# Single replacements in an antibody Fv designed against a bacterial DUF2203 family protein

Target, a bacterial DUF2203 family protein: MPRDALRWTIETAHAMLPEIRTRTAAAVSAAVRTLSERAGAEDSEHAAIDARLRAEIGRWTREMEALGVEVKGLWLVDFDNGSGYFCWKWPEEHLGWYHGYEDGFSGRVPIQ

Starting Fv: VH: QVQLQESGPGLVAPSQSLSITCTVSGFSLTDFSVNWVRQPPGKGLEWLGMIYPFVYEVYNSALKSRLSISKDNSKSQVFLKMNSLHTDDTARYYCARRYRRRMDYWGQGTTVTVSS VL: DIVLTQSPASLSASVGETVTITCRASGNIYNRLAWYQQKQGKSPQLLVYYASNLADGVPSRFSGSGSGTQYSLKINSLQPDDFGSYYCQHSGSRLTFGGGTKLEIK

The site on the target combines a helical face (Arg54 to Glu65), strand residues (Glu70 to Gly73, Asp80) and loops bearing Leu6, Leu74, Tyr101 and Glu102. Binder residues are labelled VH or VL, and numbering is sequential along each chain. All structures and effects on binding described here come from a structure prediction model, not from laboratory measurements.

## 1. VH F32V

With F32V in CDR-H1, the mutant comes out far behind the starting design in the prediction. VH Phe32 originally rests against target Glu102, whereas the valine mutant cannot be placed reliably on the target. The short, branched side chain may be unable to fill the space left by the ring.

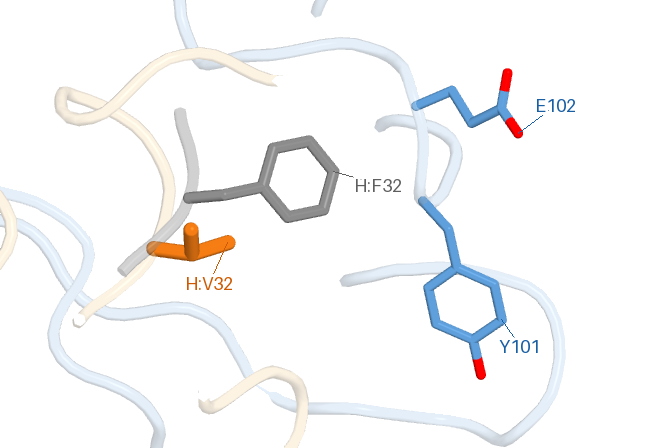
VH F32V near target Tyr101 and Glu102, with the old side chain in gray, the new one in orange and target residues in blue. Each close-up shows one of several predicted models, with close polar atoms joined by dashes; a bond that most other predictions lack is treated as absent in the text.

## 2. VH F32Y

The F32Y mutant is predicted to bind worse than the starting design. Tyrosine forms a hydrogen bond to target Glu102, but VH Arg97 loses its salt bridge to that residue. Packing also lapses between VH Pro53 and target Lys72, and between VH Arg98 and target Glu70. The added hydroxyl appears to disturb more than it supplies.

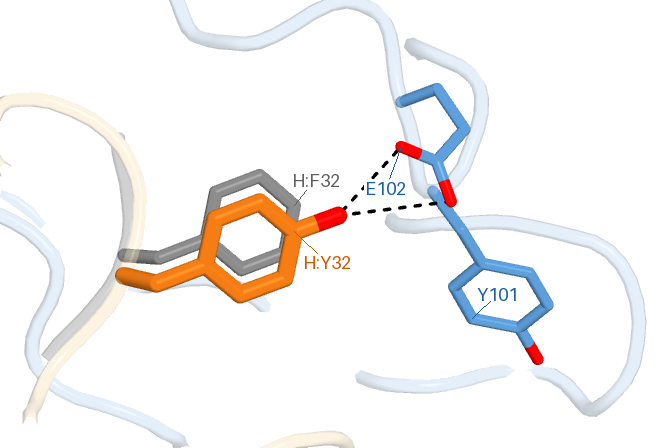
VH F32Y beside target Tyr101 and Glu102.

## 3. VH Y52K

Y52K in CDR-H2 makes predicted binding much worse. VH Tyr52 lies against target Thr61, Glu65 and Val71 and hydrogen-bonds to Glu65; the mutant has no trustworthy bound model. Lysine could in principle pair with the glutamate, but a flexible charged chain is probably a poor substitute for a ring that both packs and positions a polar group.

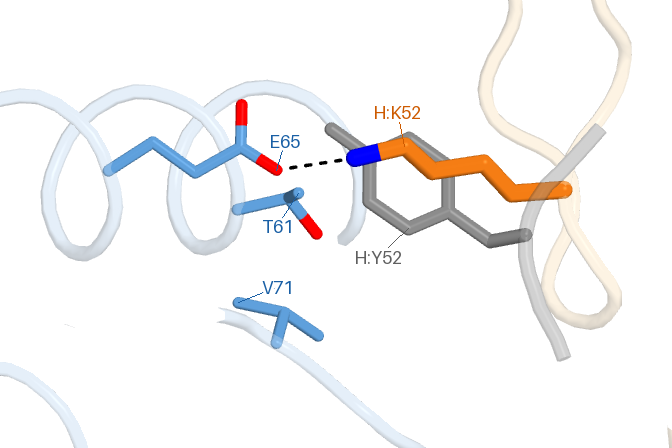
VH Y52K with target Thr61, Glu65 and Val71.

## 4. VL Y50N

The CDR-L2 replacement Y50N falls far behind in the prediction. VL Tyr50 covers target Ala5 and Leu6, and with asparagine the placement of the Fv becomes uncertain. A small amide presumably offers too little surface to these nonpolar residues.

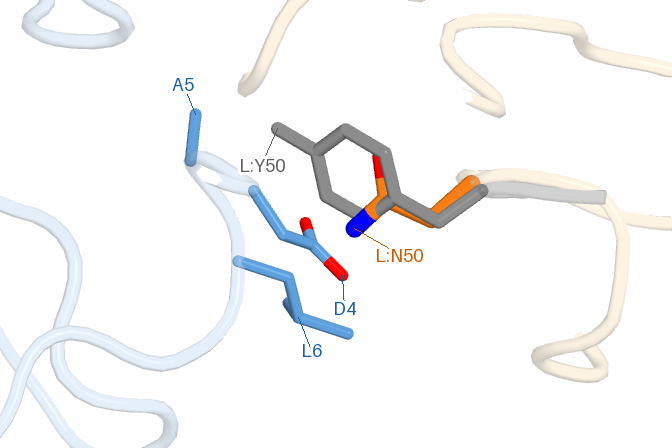
VL Y50N, overlaid on the earlier design's pose, with target Asp4, Ala5 and Leu6.

## 5. VH R101F

With R101F in CDR-H3, the Fv is predicted to bind far worse. VH Arg101 makes a salt bridge with target Glu65 and hydrogen bonds to the backbone of Glu65 and Val69. Phenylalanine can make neither interaction, which may be why no dependable complex emerges.

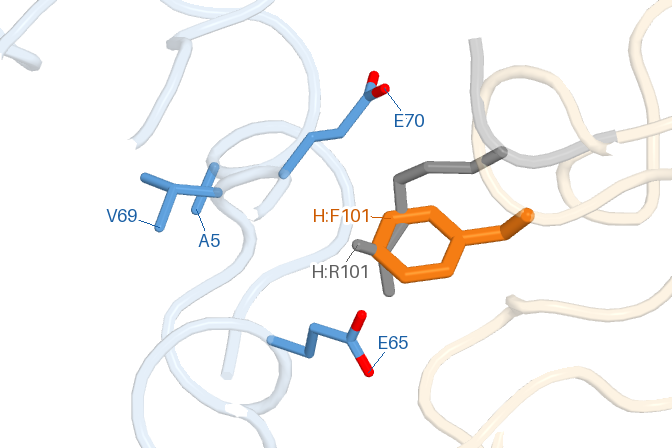
VH R101F among target Ala5, Glu65, Val69 and Glu70.

## 6. VH F54I

F54I in CDR-H2 leaves the mutant far behind in the prediction. VH Phe54 contacts target Val71, Gly73 and Leu74, while isoleucine reaches only the last two. VH Tyr52 also loses its hydrogen bond to target Glu65, although VH Val55 gains a backbone hydrogen bond to target Arg54. Incomplete filling of this nonpolar patch may unsettle the neighbouring contacts.

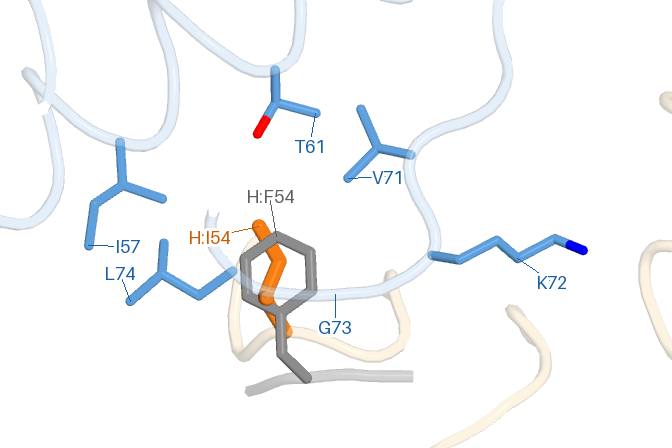
VH F54I facing target Val71, Lys72, Gly73 and Leu74.

## 7. VH R100I

Much worse binding is predicted for R100I in CDR-H3. VH Arg100 forms a salt bridge with target Asp80 and both packs against and hydrogen-bonds to target Tyr101. The mutant gives no convincing bound arrangement, plausibly because isoleucine lacks the reach, charge and hydrogen-bond donors of arginine.

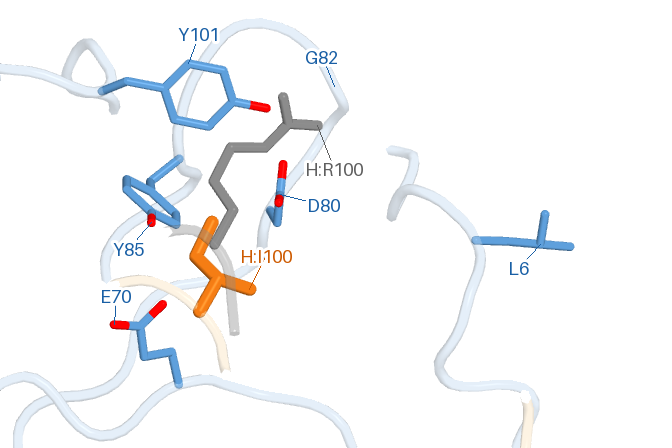
VH R100I with target Glu70, Asp80, Tyr85 and Tyr101.

## 8. VH Y99W

The CDR-H3 mutant Y99W comes out behind in the prediction. Tyrosine and tryptophan both lie against target Tyr101, so the larger ring gains no new partner. The contacts do not explain the decline.

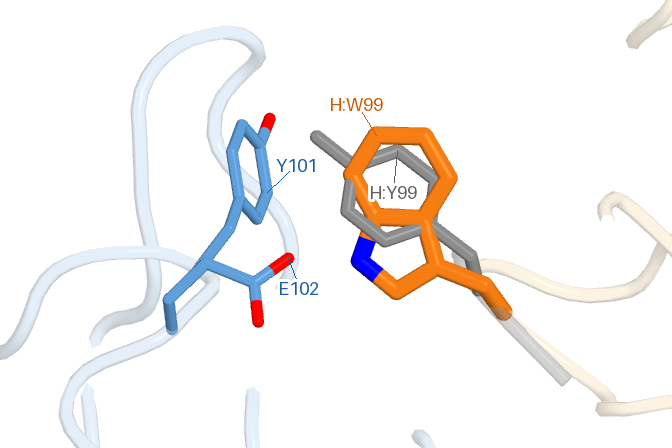
VH Y99W next to target Tyr101 and Glu102.

## 9. VH F54W

F54W is predicted to bind far worse than the starting design, which is still the best design so far. Where VH Phe54 sits on target Val71, Gly73 and Leu74, tryptophan yields no reliable complex. Taken with F54I, this suggests that the patch selects for shape, and that hydrophobicity or aromaticity alone is insufficient.

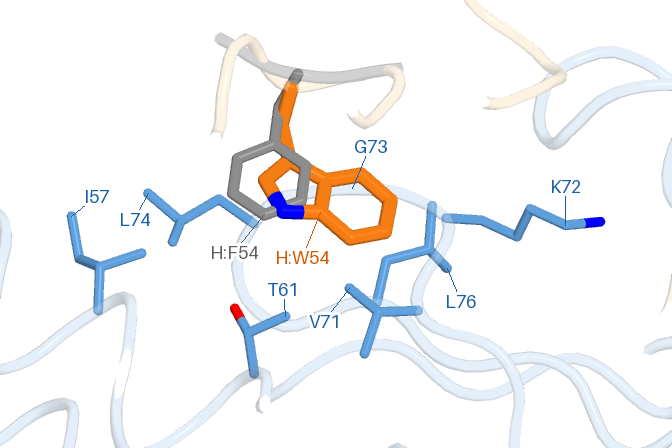
VH F54W, superimposed on the earlier design's pose, with target Val71, Gly73, Leu74 and Leu76.

## 10. VL Y30Q

Y30Q in CDR-L1 comes out ahead in the prediction and is carried forward in the best design so far. VL Tyr30 only grazes target Met1, and glutamine has no persistent partner on the target. New packing appears elsewhere: VH Arg101 with target Glu70, VL Arg32 with target Leu6, and VL Asn53 with target Pro2. The benefit may be indirect, with removal of a bulky peripheral ring letting other residues settle.

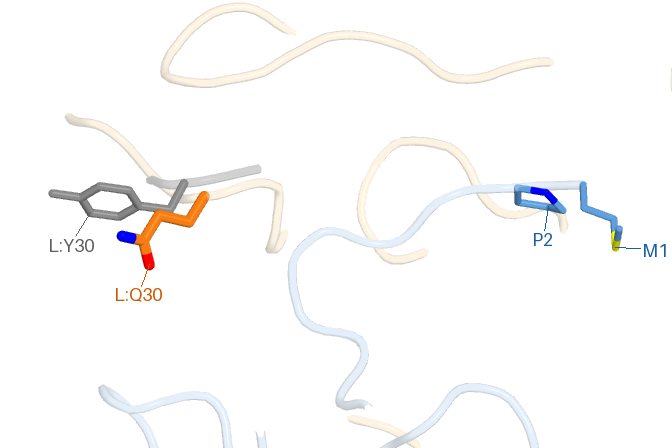
VL Y30Q near target Met1 and Pro2.

## 11. VH Y56L

Adding Y56L in CDR-H2 gives a mutant predicted to bind worse than the best design so far. VH Tyr56 lies along the target helix at Arg54, Ile57, Gly58 and Thr61, and leucine keeps all but Arg54. A backbone hydrogen bond to target Arg54 shifts from VH Glu57 to VH Val55. VH Phe54 gains contact with target Lys72, but the recently acquired packing on target Glu70 and Pro2 disappears. The longer aromatic side chain probably spans this helical face better.

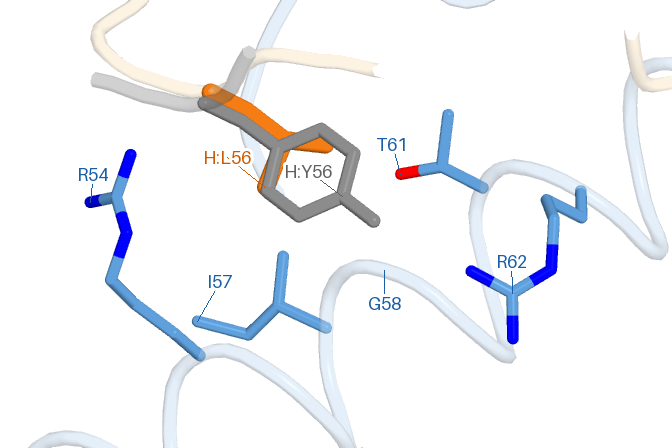
VH Y56L alongside target Arg54, Ile57, Gly58 and Thr61.

## 12. VL R32L

The CDR-L1 mutant R32L is predicted to bind better, and the replacement joins VL Y30Q in the best design so far. VL Arg32 touches target Leu6 and hydrogen-bonds to the target backbone at Glu65 and Ala66, whereas leucine makes no lasting contact. VL Asn53 also loses its packing on target Pro2 and its hydrogen bond to target Asp4. These losses do not account for the improvement. One possibility is that desolvating and ordering the arginine costs more than its contacts return.

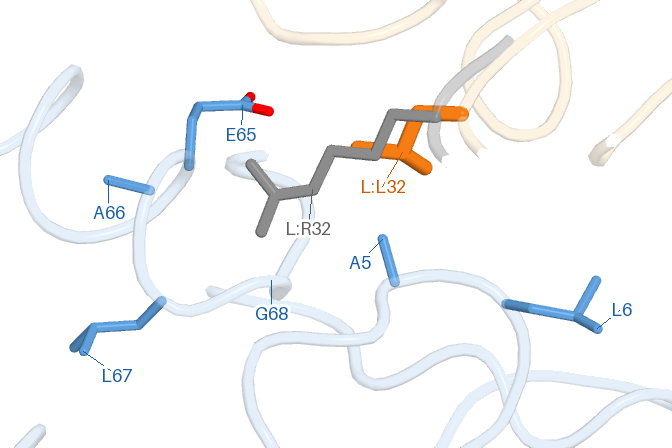
VL R32L with target Leu6, Glu65, Ala66 and Leu67.

## 13. VH R101F

R101F, now combined with both VL replacements, comes out behind the best design so far in the prediction. Here the ring is modelled against target Leu6, Glu65, Gly68, Val69 and Glu70, in place of the arginine's salt bridge and backbone hydrogen bonds. VH Phe54 and VL Tyr50 gain contacts, while VH Asp31 leaves target Gly104 and VH Tyr56 leaves target Thr61. Results in both backgrounds suggest that packing cannot replace a charged hydrogen-bond donor among these oxygen atoms.

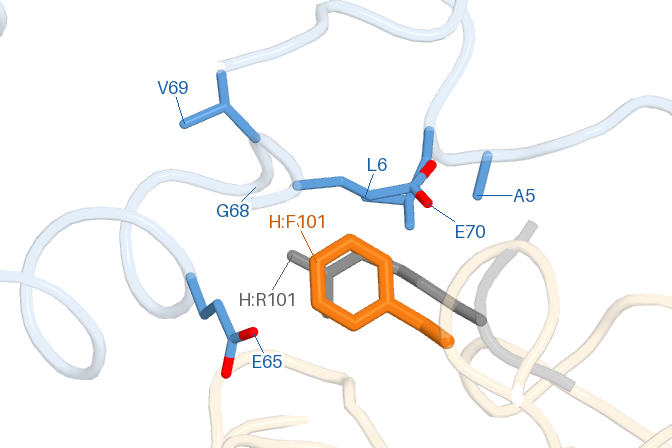
VH R101F with target Leu6, Glu65, Gly68, Val69 and Glu70.

## 14. VL S93N

S93N in CDR-L3 comes out about level in the prediction and is not retained. VL Ser93 touches target Glu65, and asparagine also reaches target Arg62. The extra contact seems to contribute little.

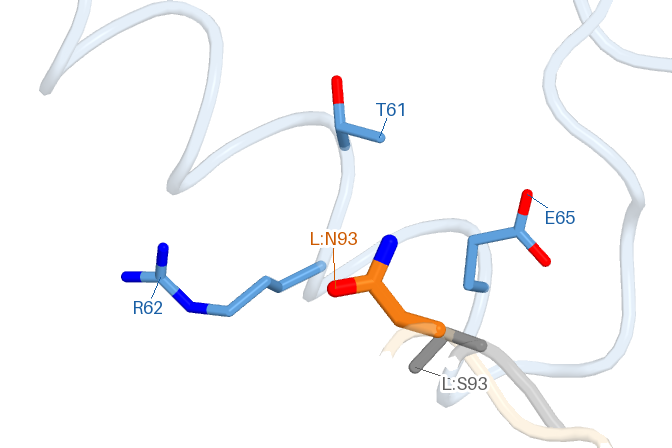
VL S93N beside target Thr61, Arg62 and Glu65.

## 15. VL Q30N

Q30N leaves predicted binding essentially unchanged, so glutamine stays. Neither amide engages the target consistently, which fits the apparent indifference to shortening this CDR-L1 side chain by one methylene.

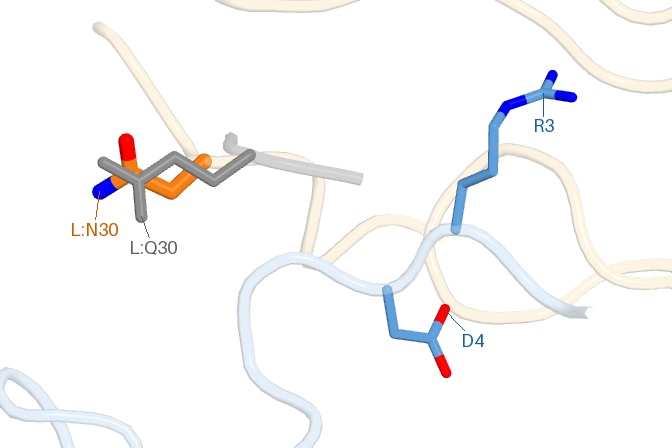
VL Q30N near target Arg3 and Asp4.

## Final design and interface preferences

The best design overall carries VL Y30Q and VL R32L with an unchanged VH. It is predicted to bind far better than the starting Fv, and its interface is modelled with confidence.

Final Fv: VH: QVQLQESGPGLVAPSQSLSITCTVSGFSLTDFSVNWVRQPPGKGLEWLGMIYPFVYEVYNSALKSRLSISKDNSKSQVFLKMNSLHTDDTARYYCARRYRRRMDYWGQGTTVTVSS VL: DIVLTQSPASLSASVGETVTITCRASGNIQNLLAWYQQKQGKSPQLLVYYASNLADGVPSRFSGSGSGTQYSLKINSLQPDDFGSYYCQHSGSRLTFGGGTKLEIK

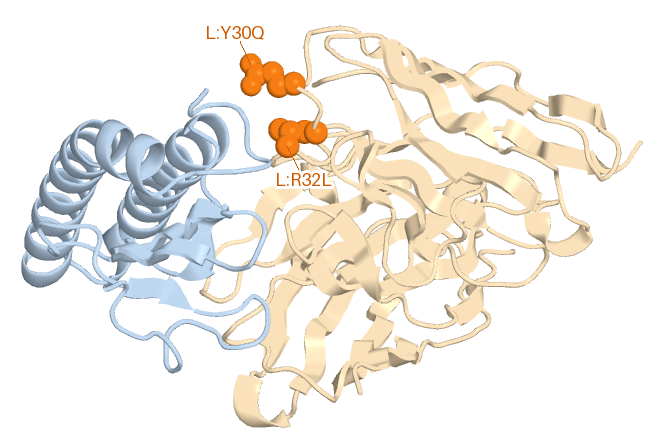
The final complex, with the target in pale blue, the binder in pale orange and side chains that differ from the start as orange spheres.

The predictions favor an interface carried mainly by VH, with a basic CDR-H3 facing the target's acidic residues. VH Arg100 pairs with target Asp80 and VH Arg101 with target Glu65, and the nonpolar replacements tried at these positions are disfavored. VH Arg97 and Arg98 add salt bridges to target Glu102 and Glu65, although neither is tested by replacement.

Around these charges, the predictions favor particular aromatic side chains. Phenylalanine is preferred at VH 32, against target Glu102, and at VH 54, against target Val71, Gly73 and Leu74. Tyrosine is preferred at VH 52 and 56 along the target helix, at VH 99 against target Tyr101, and at VL 50 over target Leu6.

At the CDR-L1 edge, an amide is favored over tyrosine at VL 30 and leucine over arginine at VL 32, while VL 93 accepts serine or asparagine. The predictions argue against resizing the central rings, removing the charges at VH 100 and 101, or assuming that an additional contact means stronger binding.